The target was probable tyrosine phosphatase protein H4 from Microplitis demolitor bracovirus. The site comprised a largely hydrophobic helical surface, the loops bordering it and a strand near the amino terminus.

Target sequence: MEINKFICSQGPKKNSCEDFWRMVLEQESCIIVSLTETDDEDQVCYEYWVKEEDYELAFGRYVVKTLEIIEESSFTRTRLRLTDVSSDTSREIHHFWYPHWSDYGNPTNPAEILNLISKVNQKRKEMKKTADSQPGPIVVHCSAGIGRTGTFCTIDNALSQLRKEQTVCLPQTVLKIQKSKI

The starting design was a 93-residue minibinder: GEEEEEKEEEESKKRAISLKNYLIKLIKMVDVDEKTKKRFTKKIKRKIEILKKIVFEESKELKKKYKNYKSESFYYKNINLFQASLAFLFTPD

All structures and all effects of mutation were inferred by computation, and none was measured. In the starting model, the binder's first helix lay against the target from Pro107 and Pro110 across to Leu162, and its second helix met target Gln161, Leu162, Glu165 and Gln166. A binder loop carrying Phe74, Tyr75 and Tyr76 reached the strand around target Cys8. Each mutant was made from the running best binder and compared with it.

The first mutant had glutamate in place of Lys35 and glycine in place of Ser73, and binding was predicted to improve. Position 35, in the second helix, made no lasting contact with either charge. Ser73, in a loop, had grazed target Gln10, Ser16, Asp19 and Phe20, whereas glycine had no stable partner. Glycine may have given the loop useful backbone freedom, but the contacts did not explain the gain. Both mutations were carried forward.

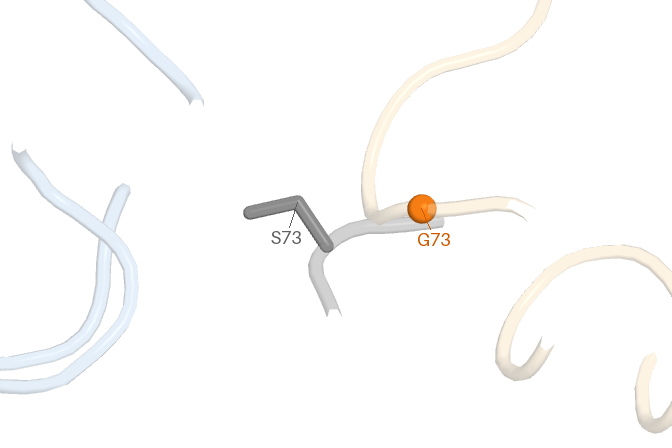
Glycine (orange) in place of Ser73 (gray), with the old binder laid onto the new pose; target residues, blue in close-ups, were too distant to draw here. Throughout, dashed lines are the polar contacts of just the one model drawn; the description keeps to bonds found in a majority of the models.

Arginine in place of Phe74 appeared detrimental to predicted binding. This loop phenylalanine had shared a backbone hydrogen bond with target Gln10 and rested against Gln10, Ser16, Asp19 and Phe20. With arginine, the binder could not be placed reliably. A flexible, charged side chain was presumably a poor substitute for the flat ring, despite the target aspartate nearby, and Phe74 was retained.

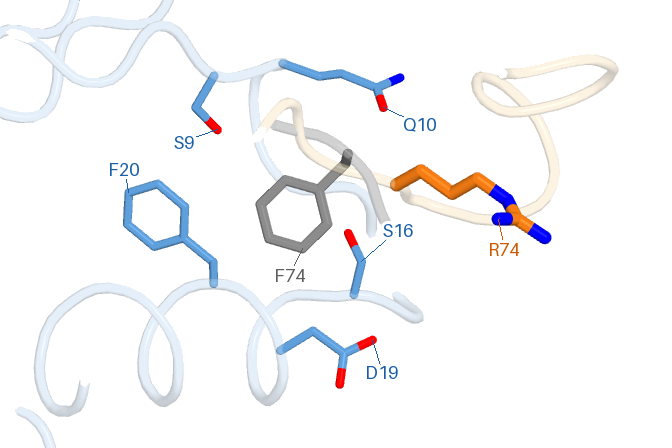
Arginine in place of Phe74, with target Ser9, Gln10, Ser16, Asp19 and Phe20.

With methionine in place of Tyr75 and threonine in place of Tyr76, the modelled binder plausibly bound about as well as before. Tyr75 had lain against target Ile7, Ser9 and Met23, while methionine met Ser9 and Gln10. Threonine only brushed target Cys8, without the backbone hydrogen bond that Tyr76 had made to it. The binder also shifted, gaining contacts from its first helix to target Tyr104, Pro107 and Leu114 and losing some to Pro110 and Ile155. These exchanges may have balanced out, and neither mutation was kept.

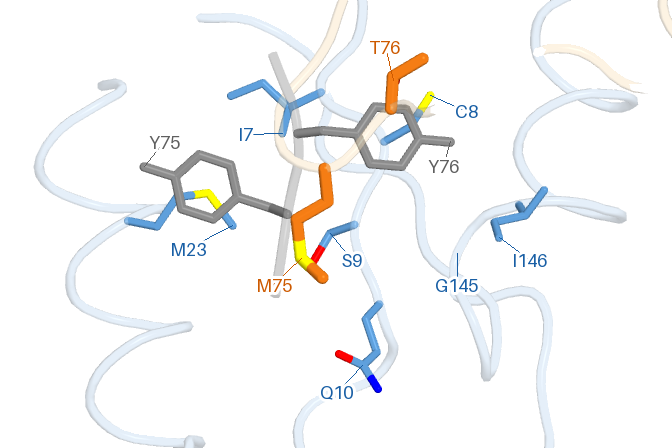
Methionine in place of Tyr75 and threonine in place of Tyr76, with target Ile7 to Gln10, Met23, Gly145 and Ile146.

The model estimated that tyrosine in place of Phe40 greatly diminished binding. From the second helix, Phe40 had nestled against target Ala158, Gln161, Leu162 and Glu165, but the mutant yielded no trustworthy complex. Tyrosine differs only by a hydroxyl, which suggested that this patch had no room for the group or no partner to repay its burial. The mutation was discarded.

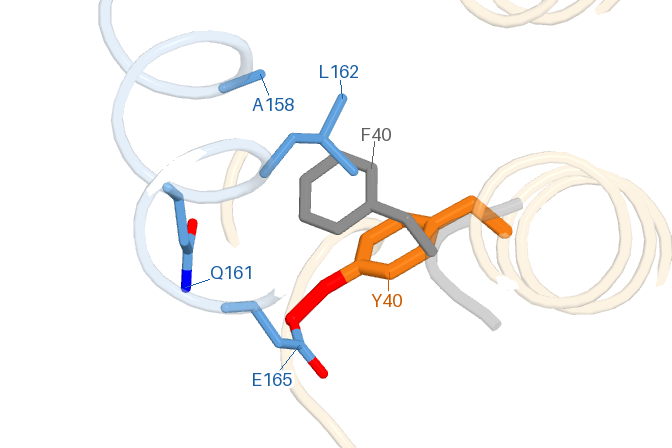
Tyrosine in place of Phe40, with target Ala158, Gln161, Leu162 and Glu165.

Tryptophan in place of Leu23 was likely a setback for computed binding. Leucine, in the first helix, had touched target Ile155, and the larger ring reached Thr154 and Ala158 as well. However, the binder moved: its Val30 left target Leu162 for Leu114 and Leu159, its Val32 also lost Leu162, and its Phe40 lost Ala158. The added bulk seemed to disturb the neighbouring fit, and leucine stayed.

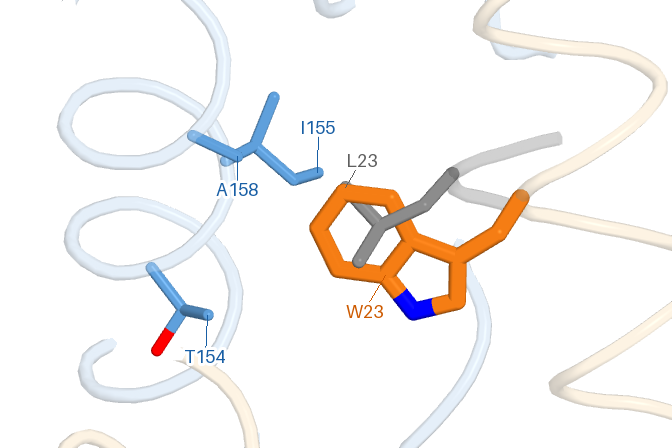
Tryptophan in place of Leu23, with target Thr154, Ile155 and Ala158.

Relative to the running best, valine in place of Ile27 weakened the predicted association. Both side chains reached target Leu162 from the first helix, but the binder settled differently with the shorter one. Its Lys25, Phe82 and Phe90 lost target Pro110, Gly150 and Gln161, respectively, although new contacts included a salt bridge from binder Glu35 to target Lys176. The extra carbon of isoleucine may have helped seat the helix, and Ile27 was retained.

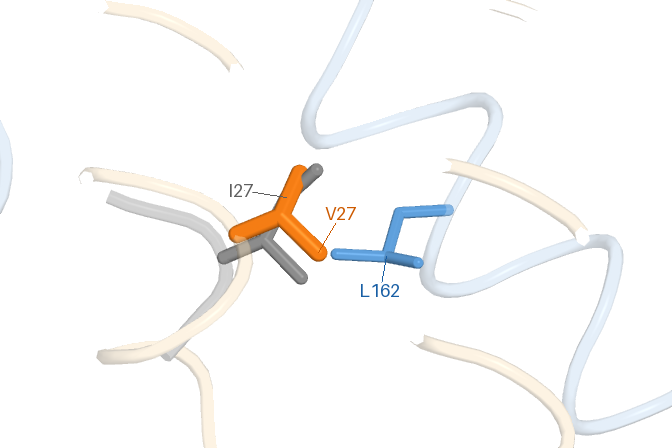
Valine in place of Ile27, with target Leu162.

With methionine in place of Lys25 and serine in place of Phe40, binding was expected to be severely compromised. Lys25, in the first helix, had leaned on target Pro110, and Phe40 had covered the patch around target Leu162. No dependable arrangement emerged for the mutant. Trading a ring for a small polar group was a plausible cause, given the earlier sensitivity of position 40, but the effects of the two mutations could not be separated. Both were dropped.

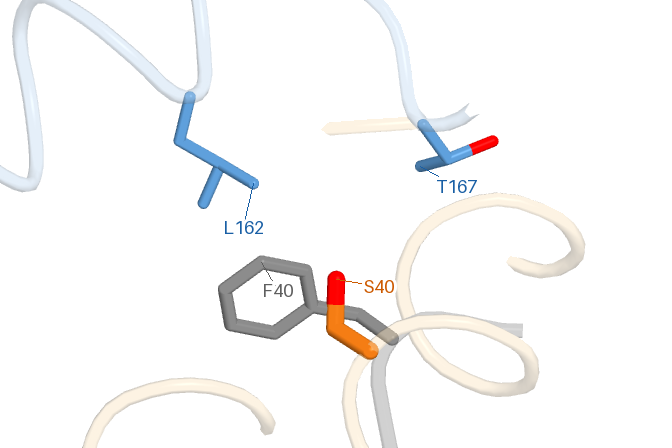
Serine in place of Phe40, with the old binder laid onto the new pose and target Leu162 and Thr167 drawn.

Lysine in place of Glu35, together with phenylalanine in place of Tyr76, appeared harmful to modelled binding. Position 35 still had no steady partner. Phe76 preserved the backbone hydrogen bond to target Cys8 but no longer packed against it. Binder Tyr22, Phe40 and Phe82 also lost contacts, while Arg15 and Val30 gained some. The tyrosine hydroxyl may have helped position the loop, although this pair alone could not show that. Neither mutation was adopted.

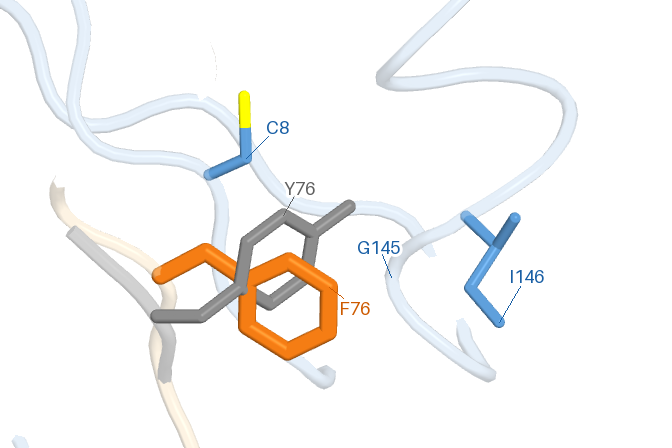
Phenylalanine in place of Tyr76, with target Cys8, Gly145 and Ile146.

With tryptophan in place of Tyr66 and methionine in place of Tyr75, the binder was predicted to hold the target about equally well. Tyr66, in the third helix, had made no consistent contact, and tryptophan merely skimmed target Gln10, Ala144 and Ile146. Methionine exchanged the tyrosine's packing against target Ile7, Ser9 and Met23 for a light touch on Ser9 and Gln10. The ring at position 75 again seemed dispensable, but the running best was unchanged.

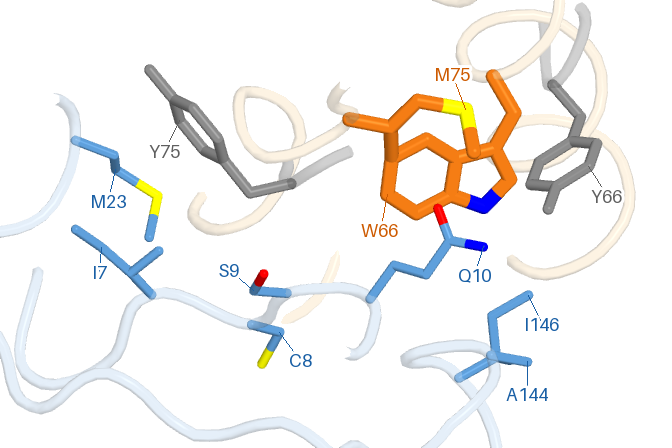
Tryptophan in place of Tyr66 and methionine in place of Tyr75, with target Ile7 to Gln10, Met23, Ala144 and Ile146.

By the model's estimate, lysine in place of Glu35, on its own, did not appreciably change binding. Neither residue engaged the target steadily, and glutamate was kept. Because this mutant differed from the starting design only by Gly73, it pointed to the glycine as the source of the first gain. It also suggested that Phe76 had been the liability when paired with Lys35.

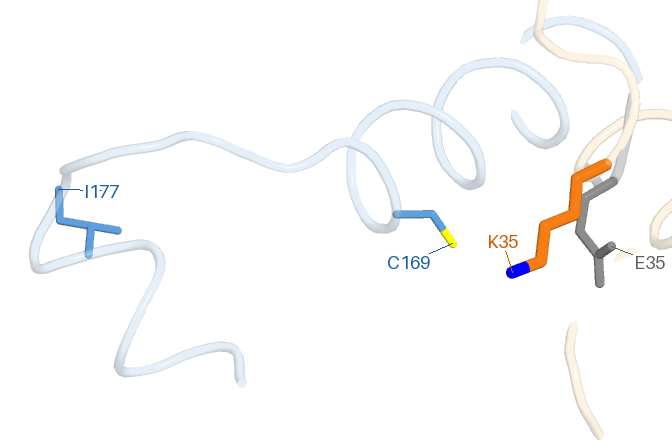
Lysine in place of Glu35, with target Cys169 and Ile177.

Glutamine in place of Val32, combined with asparagine in place of Phe40, was likely a major setback for predicted binding. Val32, in the loop after the first helix, had contacted target Leu162 and Gln166, sharing the leucine with binder Phe40. With polar amides at both positions, no convincing binding mode was found. Loss of hydrophobic cover over target Leu162 was a reasonable explanation, though neither mutation could be blamed individually. Both were rejected.

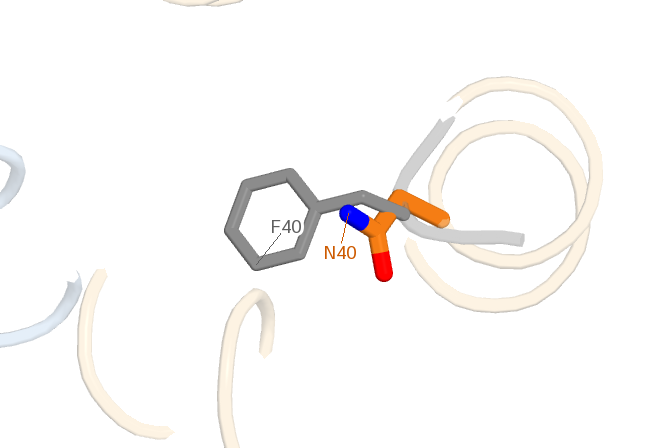
Asparagine in place of Phe40, with the old binder laid onto the new pose and no target residue near enough to draw.

Compared with the running best, arginine in place of Lys43 slightly strengthened the computed association. Both residues formed a salt bridge from the second helix to target Glu165. The broad guanidinium group may have met the carboxylate with better geometry, although binder Phe40 lost touch with target Ala158. Arg43 was carried forward.

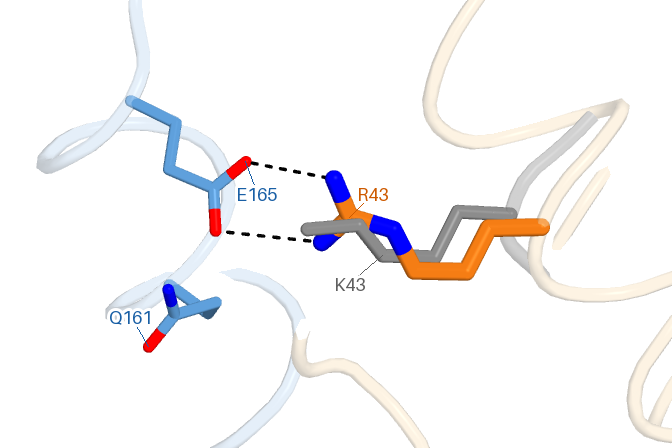
Arginine in place of Lys43, with target Gln161 and Glu165.

With arginine in place of Met29, binding was expected to be greatly impaired. Methionine, in the first helix, had rested on target Pro110 and Ala111, and the mutant could not be positioned with any certainty. A charge beside these nonpolar residues might have been awkward in this particular arrangement, but no reliable contacts were available to establish a cause. Met29 remained.

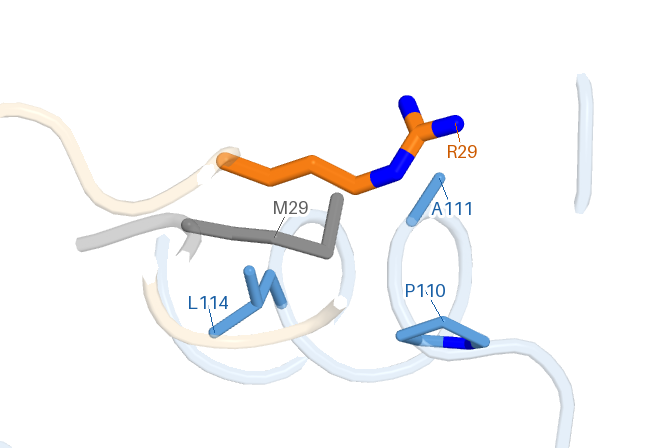
Arginine in place of Met29, with target Pro110, Ala111 and Leu114.

Leucine in place of Glu5, with serine in place of Val55, appeared beneficial to predicted binding. Neither position 5, in the first helix, nor position 55, in a loop, had a persistent target contact before or after. The binder nevertheless shifted, bringing its Met29 onto target Leu114 and its Asp33 onto target Thr167. Meanwhile, binder Tyr22 left target Ile155, and hydrogen bonds from binder Ser18 and Phe74 to target Asn106 and Gln10 disappeared. The benefit was presumably indirect and could not be assigned to either mutation. Both were carried forward.

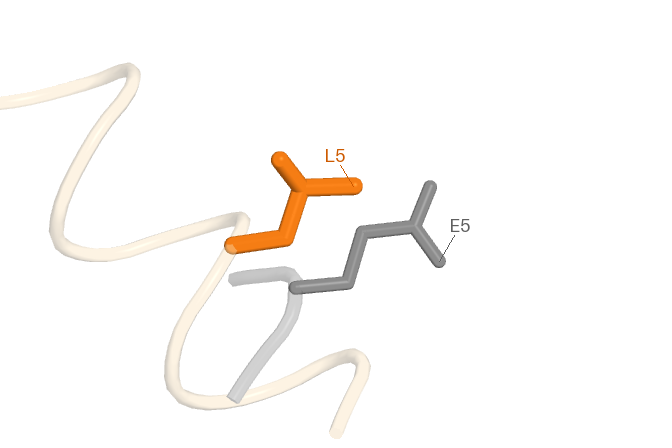
Leucine in place of Glu5, with no target residue near enough to draw.

When arginine in place of Met29 was tried on this new running best, the modelled binder plausibly bound the target about the same. Arginine lay against target Pro110, Ala111 and Leu114, as methionine had, perhaps using the aliphatic stem of its side chain. The binder moved again, gaining hydrogen bonds to target Asp103 and Gln166 while losing some packing on Pro110 and Leu162. The earlier penalty therefore seemed to depend on the surrounding sequence and pose. The mutation was not kept.

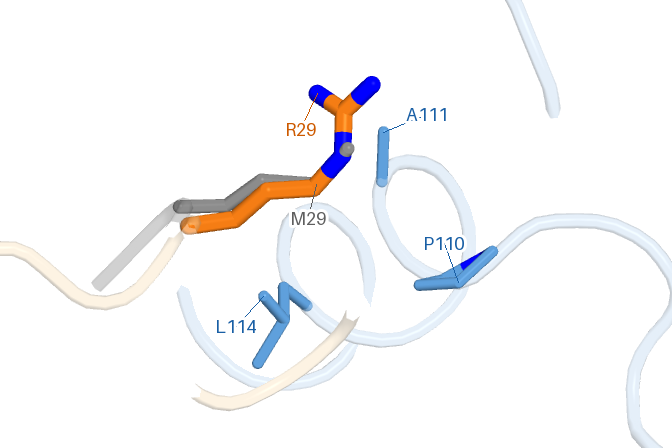
Arginine in place of Met29, shown beside target Pro110, Ala111 and Leu114.

The best design overall carried Leu5, Glu35, Arg43, Ser55 and Gly73. It was predicted to bind far better than the starting design, with moderate confidence in the modelled interface.

Final sequence: GEEELEKEEEESKKRAISLKNYLIKLIKMVDVDEETKKRFTKRIKRKIEILKKISFEESKELKKKYKNYKSEGFYYKNINLFQASLAFLFTPD

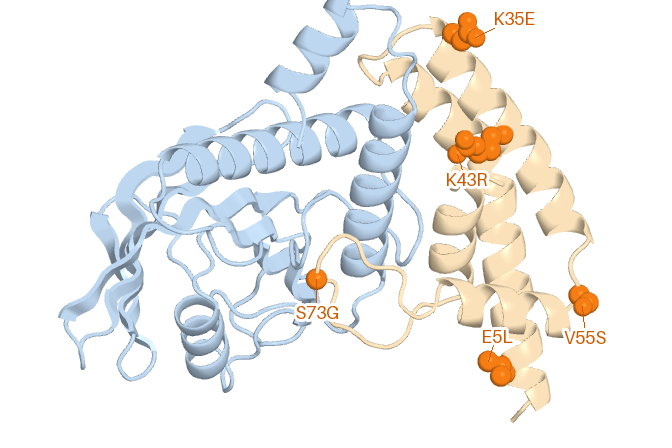
The whole final complex, with the target pale blue, the binder pale orange and side chains that differ from the start as orange spheres.

Taken together, the predictions favored closely fitted hydrophobic side chains over the target's helical surface. Binder Phe40 and Ile27 met target Leu162, joined by Val30 and Val32, while binder Tyr22, Leu26 and Met29 covered the region around target Pro110 and Leu114. Phenylalanine at position 40 was the clearest preference, since every mutant lacking it fared far worse. Isoleucine was preferred to valine at position 27, and leucine to tryptophan at 23. Methionine was the safer choice at 29, where arginine was tolerated in only one background. At the polar edge, arginine at 43 was slightly favored over lysine as the partner of target Glu165.

In the binder loop, the predictions favored glycine at 73, phenylalanine over arginine at 74 and probably tyrosine over phenylalanine at 76, while position 75 was more forgiving. This loop's placement was less settled, as the backbone of Phe74 paired with target Gln10 in one model and target Phe6 in the final one. Positions without direct contacts also mattered, although the charge at 35 made little difference. The changes to avoid were added polarity against target Leu162, a shorter side chain at 27, extra bulk at 23 and arginine at 74.